The binder covered a surface of the target, a VapC family toxin from a type II toxin-antitoxin system of Thermoplasmata, made of several short helical stretches and the loops beside them. This surface mixed nonpolar side chains and tyrosines with aspartates, lysines and arginines. All structures and binding effects described here were inferred by computation, not observed.

Target sequence: MTPGRRVTLDTCVLISYIISKKDGSVVKKVVNKAKEDDELMITDIIRDELLKYPEKKGSRLGKKDIEDALKRLDVPIMVVGPSPSLEELVERYSIRDVADLPILYSVDLSRSTILVTYDDDFFDGSVQGVEAEIMDPLAYLREDDICSGRFVPKNGKTGRIVKSRRS

Starting binder: RSFSSDLSMIRRIVEDYEFEENLTEEEAVELLRNSPEELDIFEDLMELLGPDAKELFNEFIKELT

Backbone model:
Amino acid sequence: MTPGRRVTLDTCVLISYIISKKDGSVVKKVVNKAKEDDELMITDIIRDELLKYPEKKGSRLGKKDIEDALKRLDVPIMVVGPSPSLEELVERYSIRDVADLPILYSVDLSRSTILVTYDDDFFDGSVQGVEAEIMDPLAYLREDDICSGRFVPKNGKTGRIVKSRRS
Amino acid sequence: RSFSSDLSMIRRIVEDYEFEENLTEEEAVELLRNSPEELDIFEDLMELLGPDAKELFNEFIKELT
Repeated sequence: MTPGRRVTLDTCVLISYIISKKDGSVVKKVVNKAKEDDELMITDIIRDELLKYPEKKGSRLGKKDIEDALKRLDVPIMVVGPSPSLEELVERYSIRDVADLPILYSVDLSRSTILVTYDDDFFDGSVQGVEAEIMDPLAYLREDDICSGRFVPKNGKTGRIVKSRRS
Repeated sequence: RSFSSDLSMIRRIVEDYEFEENLTEEEAVELLRNSPEELDIFEDLMELLGPDAKELFNEFIKELT
């Protein structure tokens, strides 16, 4: 089966996947869908952010936990090179929290048409400079179910999708 | 990330939990308010939110009232 779309998962989604102990969790299903139905893109920028995550104060994850998870994911790392300076990135992209600009760079350079994230900064209409649909994990997972009509959740929620355009 | 952005991220993860457990919003709110430490997602939220996680979670619960 030919993958139809390139998908980037934000670091918060990948960390949630790594820590999730439930085989049927939304994030486990999201990662499986991205790998099986689409093309999951992981850039060296995203890999490096994941590898730095254990430096976060209070984290229970070690660097080995991240390394083991990346190995289990078994997705080739796309080398896009070091992220440009924030000054250069703000010339190309727009987002409320400039700490998220390297994620937009990864989406752009990987040619991803979908970004999956929990981060509200991607959904407030401020994102510019990439051509992608931005989805929370539930929206990405439910996209096929909505089209097929197979599952309707008890809470009636379908998640969020916004579209970003290159200006 | 801002405090407001963290609260919104908690909301999104809780919505995943509602879906996973087939809960109404009202049922999920009841569980979060009364027995949060018994929920599967509690450890995940504590990890994702970092050293301020308990404060952020308590603020999230206050907003549910």

The binder met the target mainly through its first and third helices. Each variant was compared with the parent sequence, meaning the best design up to that point, and substitutions always refer to the binder.

Lysine in place of Arg1, arginine in place of Met9 and alanine in place of Gly50 together gave a far poorer predicted binder. The variant could not be placed on the target with confidence. Arg1 had formed a salt bridge with target Asp119, Met9 had rested against target Tyr118, and Gly50 had only skirted target Lys56 and Lys57. Burying a charge at position 9 may have been costly, but no substitution was tested alone.

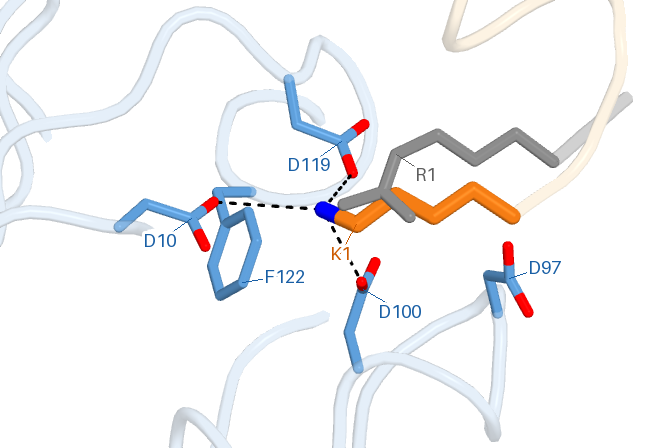
Lysine in place of Arg1 near target Asp119 and Phe122, with the old side chain gray, the new one orange and target residues blue. Here and below, any dashes link polar atoms that lie close in one sampled model; the discussion ignores those that don't recur across predictions.

With tryptophan in place of Asp16, valine in place of Glu47 and glutamine in place of Pro51, predicted binding was much weaker. No reliable complex emerged. Asp16 had hydrogen-bonded to target Tyr118, Glu47 to target Tyr53, Ser59 and the Arg60 backbone, and Pro51 had leaned on target Lys57. Neither tryptophan nor valine can accept hydrogen bonds as a carboxylate does, which plausibly contributed.

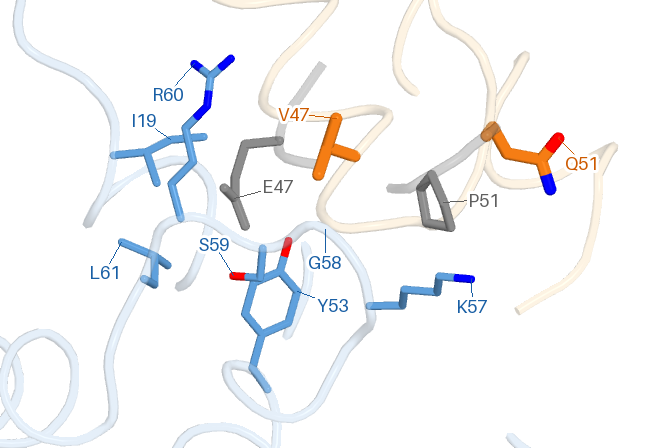
Valine in place of Glu47 and glutamine in place of Pro51, overlaid on the parent pose near target Tyr53, Lys57 and Ser59.

Glycine in place of Ser8, in the first helix, was predicted to be helpful. Serine had hydrogen-bonded to target Asp120, which glycine only grazed. Binder Arg12 gained a salt bridge with target Asp136, while binder Leu48 lost a backbone hydrogen bond to target Lys56. Removing the side chain may have let the helix settle better against the aspartates. This variant became the parent sequence.

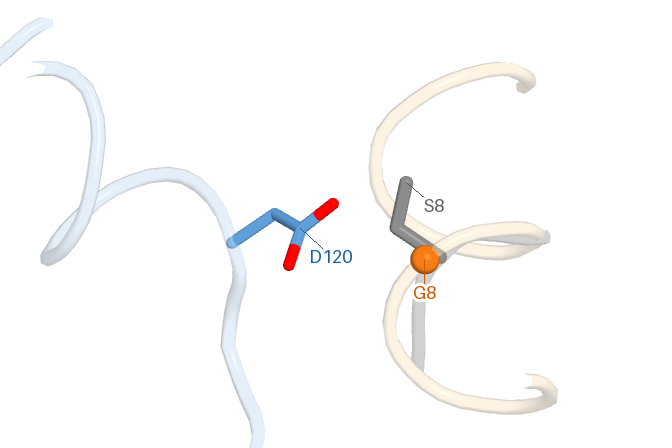
Glycine in place of Ser8, beside target Asp120.

A variant with glutamate in place of Gly8, lysine in place of Arg12 and tryptophan in place of Leu23 was far less likely to bind, by the model. Its position on the target was uncertain. Arg12 had bridged target Asp120 and Asp136 while lying against target Tyr118 and Phe123, a role that suits a flat guanidinium group better than a lysine amine. Glutamate might also have repelled target Asp120. Leu23 had been marginal to the interface.

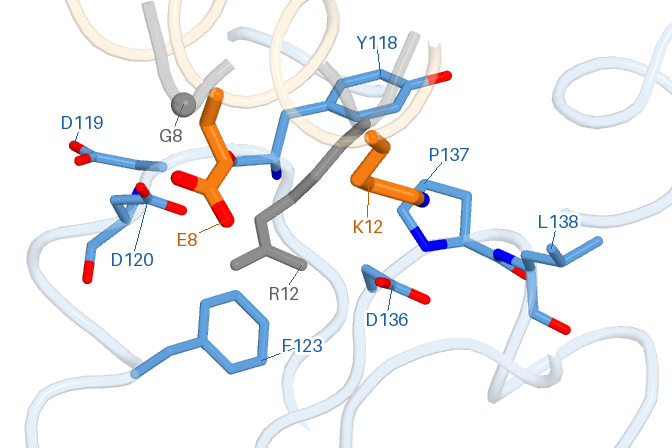
Lysine in place of Arg12 and glutamate in place of Gly8, overlaid on the parent pose near target Tyr118, Asp120 and Asp136.

Threonine in place of Ile13, arginine in place of Phe19 and leucine in place of Glu20 were predicted to be very harmful together. The model found no convincing arrangement. Ile13 had touched target Tyr118, Phe19 had nestled among target Val26, Leu138, Arg142 and Pro153, and Glu20 had engaged target Lys22 and the Val26 backbone. Making two nonpolar positions polar and a charged one nonpolar probably mismatched this surface.

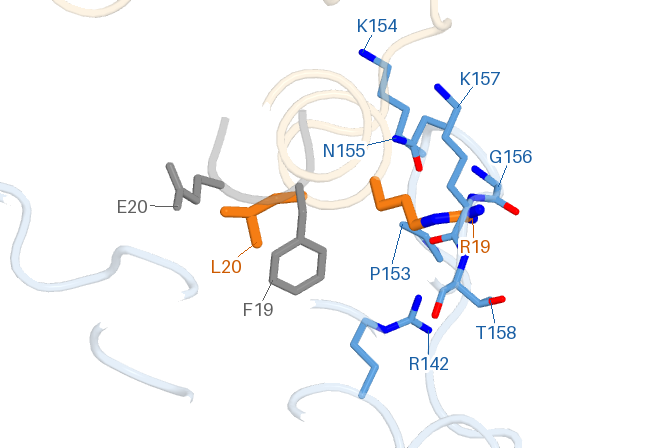
Arginine in place of Phe19 and leucine in place of Glu20, overlaid on the parent pose near target Arg142 and Pro153.

Aspartate in place of Glu15, methionine in place of Glu18 and tyrosine in place of Phe19 made a variant expected to be a much weaker binder. It lacked a dependable binding geometry. Both glutamates had contacted target Lys157, and Glu18 had also hydrogen-bonded to target Asn155. With the neighbouring ring altered too, this variant alone could not show which change mattered.

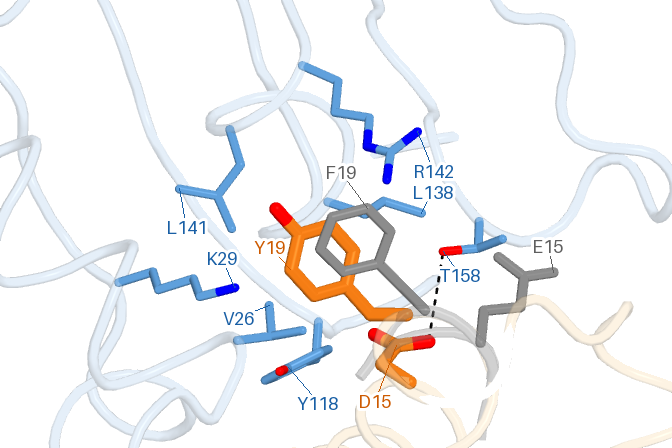
Tyrosine in place of Phe19 and aspartate in place of Glu15, with target Val26, Leu138 and Arg142.

Combining histidine in place of Arg12, valine in place of Ile13 and leucine in place of Glu20 left predicted binding far weaker. No trustworthy interface was obtained. Histidine, shorter and mostly neutral, was unlikely to bridge target Asp120 and Asp136, and leucine could not pair with target Lys22. Valine also offered less surface to target Tyr118, so several causes were possible.

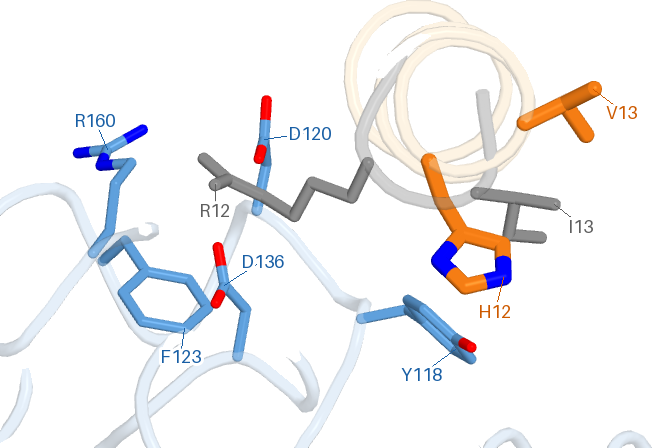
Histidine in place of Arg12 and valine in place of Ile13, overlaid on the parent pose near target Tyr118, Asp120 and Asp136.

Methionine in place of Ile13 produced a better predicted binder. Both side chains lay against target Tyr118, while binder Arg12 lost its packing with target Arg160 and binder Glu18 its bonds to target Asn155 and Lys157. These contacts did not explain the gain, although a flexible, unbranched chain may have fitted the ring better. The substitution joined the parent sequence.

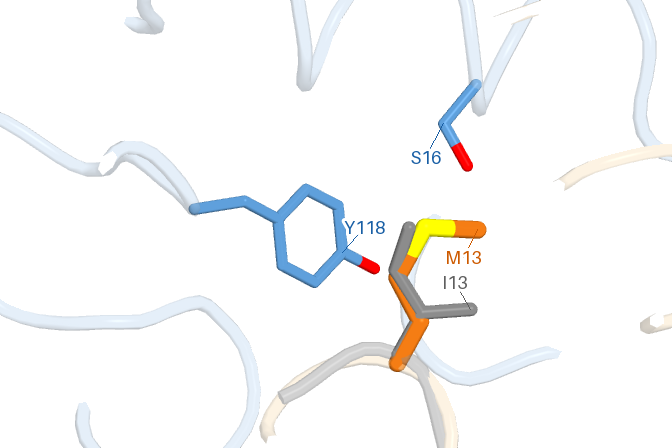
Methionine in place of Ile13, with target Ser16 and Tyr118.

Tyrosine in place of Phe19, this time alone, was predicted to be harmless, with no clear benefit. The ring kept its contacts with target Val26, Leu138 and Arg142 and added target Leu141 and Pro153. Binder Glu18 recovered its bonds as well. The site evidently had room for a hydroxyl, but the parent sequence kept phenylalanine.

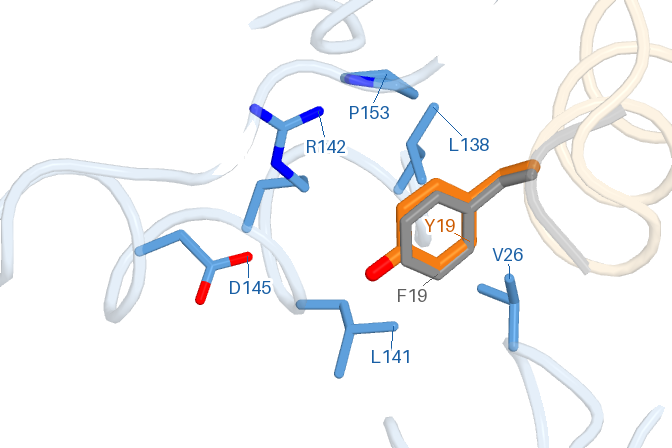
Tyrosine in place of Phe19, among target Val26, Leu138, Leu141 and Arg142.

With threonine in place of Met9, predicted binding was weaker. Methionine had reached both Cys12 and Tyr118 of the target, whereas threonine reached only the tyrosine. In the third helix, binder Glu43 and Glu47 lost bonds to target Lys21 and Tyr53, respectively. A short, polar side chain probably filled this nonpolar site less well.

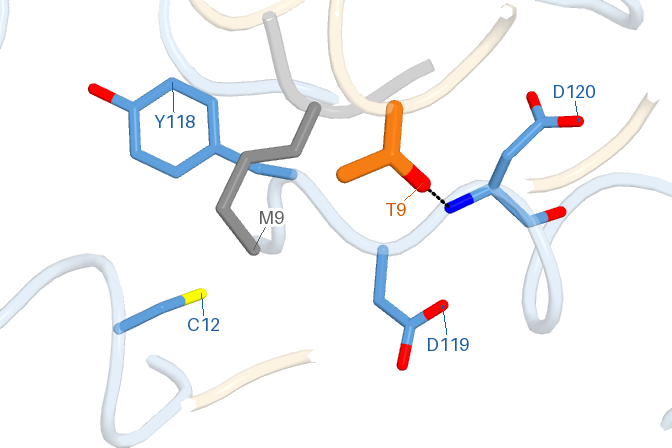
Threonine in place of Met9, near target Cys12 and Tyr118.

Arginine in place of Gly8 made the design much less likely to bind, by the model. No credible complex was found. Glycine had sat just within reach of target Tyr118 and Asp120. The nearby aspartates might seem to invite a positive charge, but the result suggested too little room for a long side chain.

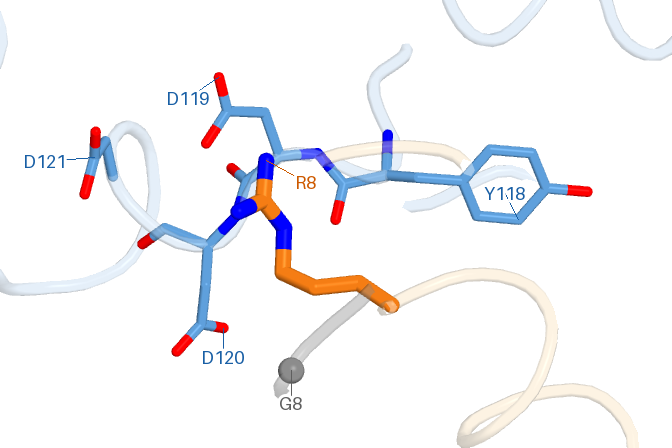
Arginine in place of Gly8, overlaid on the parent pose near target Tyr118, Asp119 and Asp120.

The variant with tyrosine in place of Phe19, glutamine in place of Asp44 and valine in place of Leu64 was expected to be a stronger binder. Tyrosine lay among target Val26, Leu138, Leu141 and Phe151. Glutamine gave up a salt bridge with target Arg60 but spread across target Ser16, Ile19 and Ser20, a stretch that may suit a longer, neutral side chain. Position 64, in the fourth helix, stayed clear of the target. Tyrosine alone had made little difference, so the gain apparently needed at least one companion. All three entered the parent sequence.

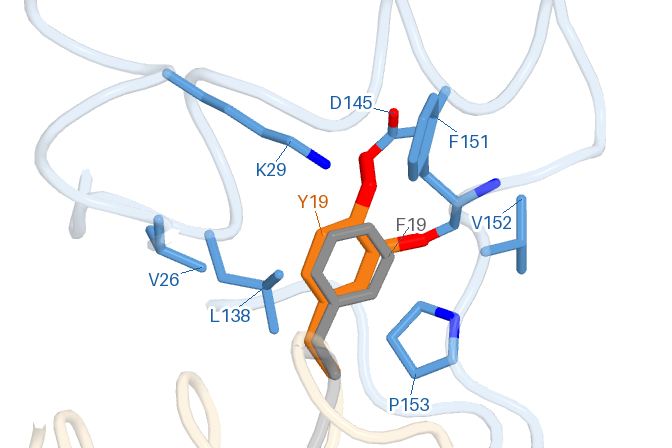
Tyrosine in place of Phe19, with target Val26, Leu138 and Phe151.

Methionine in place of Glu18 left predicted binding about the same. The hydrogen bond to target Asn155 and the salt bridge with target Lys157 disappeared, and methionine found no lasting partner. Binder Asn22 and Glu25 also let go of target Lys154 and Lys157. These polar contacts at the edge seemed dispensable, and the parent sequence was retained.

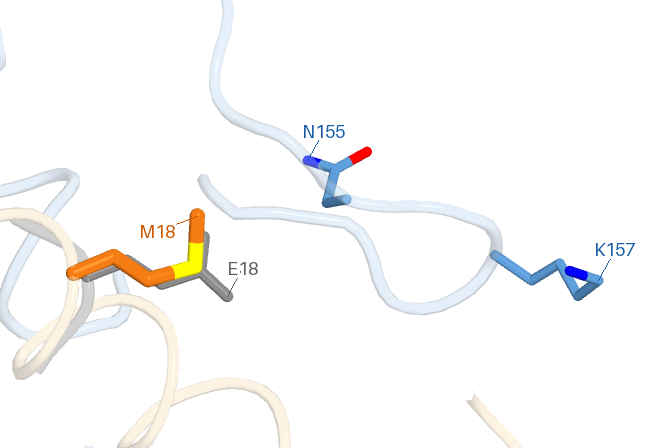
Methionine in place of Glu18, near target Asn155 and Lys157.

Asparagine in place of Leu48 gave a much poorer predicted binder. Leucine had covered target Cys12 and Ile15 from the third helix. Asparagine instead met target Tyr53 and hydrogen-bonded to target Ser59, and the binder moved on the surface. The new polar bond apparently could not replace a hydrophobic anchor.

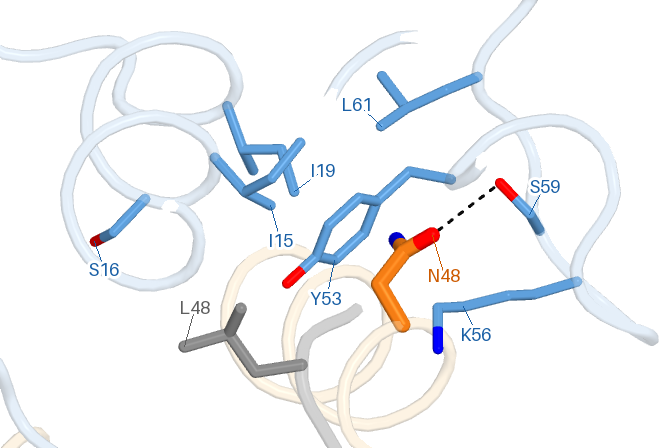
Asparagine in place of Leu48, with target Ile15, Tyr53 and Ser59.

Aspartate in place of Glu15, now alone, was predicted to be very harmful. Glutamate had lain along target Lys157, close to the like charge of target Asp136. Aspartate formed a salt bridge with that lysine, yet the binder repositioned, and its Asn22 and Asp40 left target Lys154 and Ser20. Keeping the charge was insufficient, perhaps because aspartate has less reach and favors helices less.

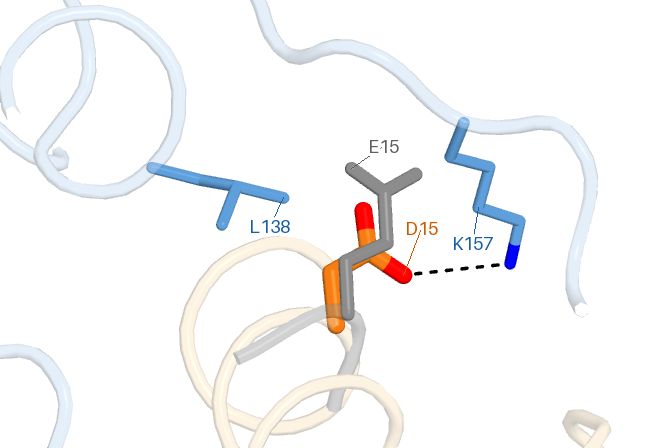
Aspartate in place of Glu15, near target Leu138 and Lys157.

Serine in place of Asp40, glutamate in place of Met46 and isoleucine in place of Phe57 yielded a comparable predicted binder. Aspartate had hydrogen-bonded to target Ser20 and the backbone of target Lys21 and Lys22, whereas serine merely brushed Lys22. The new glutamate paired with target Arg60, and position 57 remained outside the interface. Loss and gain may have cancelled, and the parent sequence stood.

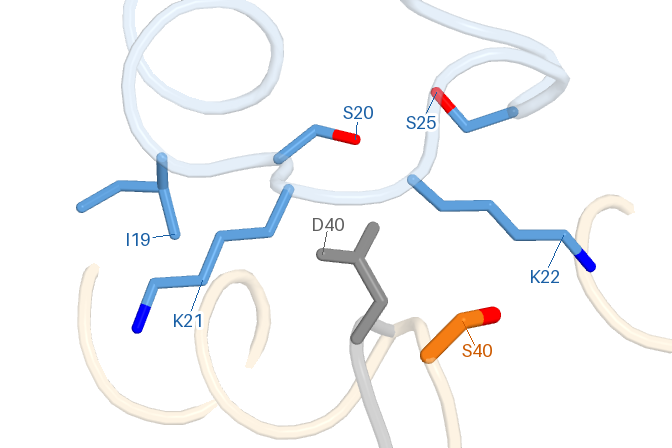
Serine in place of Asp40, near target Ser20, Lys21 and Lys22.

With asparagine in place of Asp6, the design was less likely to bind, by the model. Aspartate had made no lasting target contact, and asparagine came only faintly against target Asp120. The binder nevertheless sat differently, its Arg1 reaching target Glu49 and its Asp40 leaving target Ser20. The local contacts offered no clear reason.

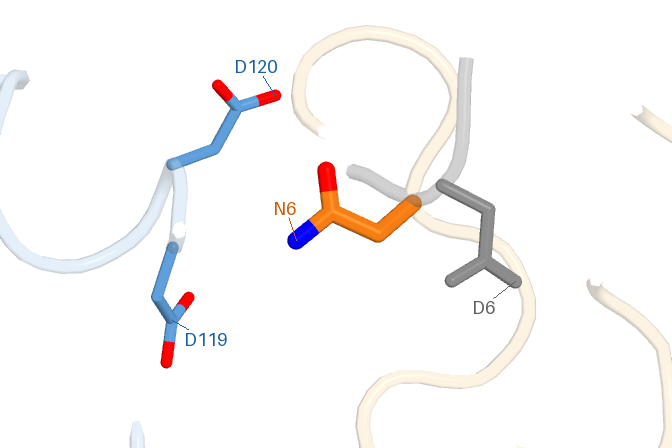
Asparagine in place of Asp6, near target Asp119 and Asp120.

Leucine in place of Ala28, in the second helix, was expected to make a far weaker binder. Neither residue held a target contact, but the binding position changed, and binder Glu15 moved from target Lys157 toward target Leu138 and Asn155. The larger side chain may have disturbed the packing of the binder's own helices.

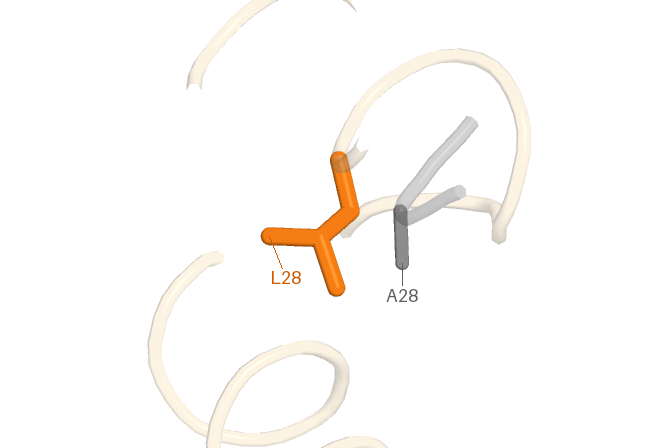
Leucine in place of Ala28, with no target residue close enough to draw.

With phenylalanine in place of Tyr19, predicted binding was much weaker. The ring still met target Val26, Leu138 and Phe151 but lost target Leu141, and the binder slid so that its Asp40 lost hydrogen bonds to target Ser20 and Lys21. Since the two rings had earlier been interchangeable, the value of tyrosine seemed to depend on the accompanying glutamine 44, valine 64 or both in the binder.

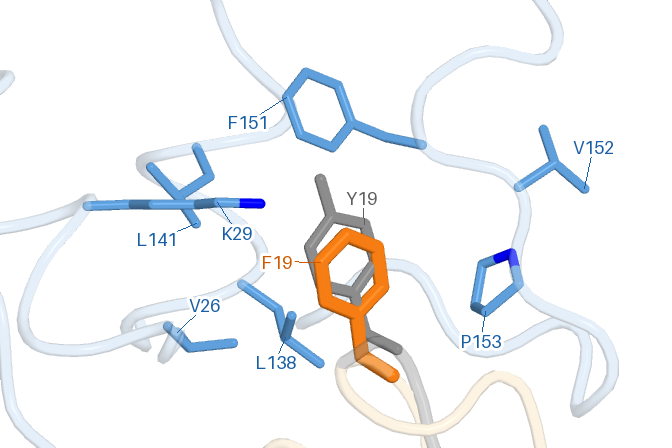
Phenylalanine in place of Tyr19, among target Val26, Leu138, Leu141 and Phe151.

The best design overall carried glycine in place of Ser8, methionine in place of Ile13, tyrosine in place of Phe19, glutamine in place of Asp44 and valine in place of Leu64. It was a far better predicted binder than the starting design, with a confidently modelled interface.

Final binder: RSFSSDLGMIRRMVEDYEYEENLTEEEAVELLRNSPEELDIFEQLMELLGPDAKELFNEFIKEVT

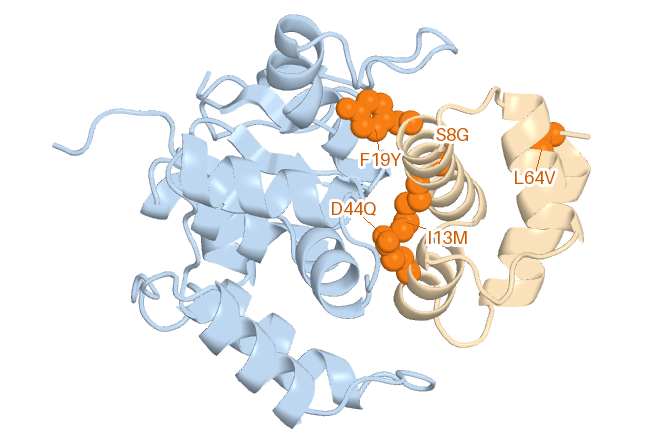
The final complex, with the target pale blue, the binder pale orange and side chains that differ from the start as orange spheres.

For this target, the predictions favored nonpolar anchors on two binder helices: methionines at 9 and 13 against target Tyr118, tyrosine at 19 by target Val26, Leu138 and Leu141, and leucine at 48 over target Cys12 and Ile15. They also favored glycine at 8, glutamate at 15 and, as part of a combination, glutamine at 44. Binder Arg12, Asp16, Glu20 and Glu47 supplied much of the polar network and looked worth keeping, though they were only replaced alongside other residues. Binder position 18 was tolerant. The predictions argued against a long side chain at 8, small polar residues at 9 or 48, shortening the acid at 15, and, even away from the interface, neutralizing binder Asp6 or adding bulk at 28.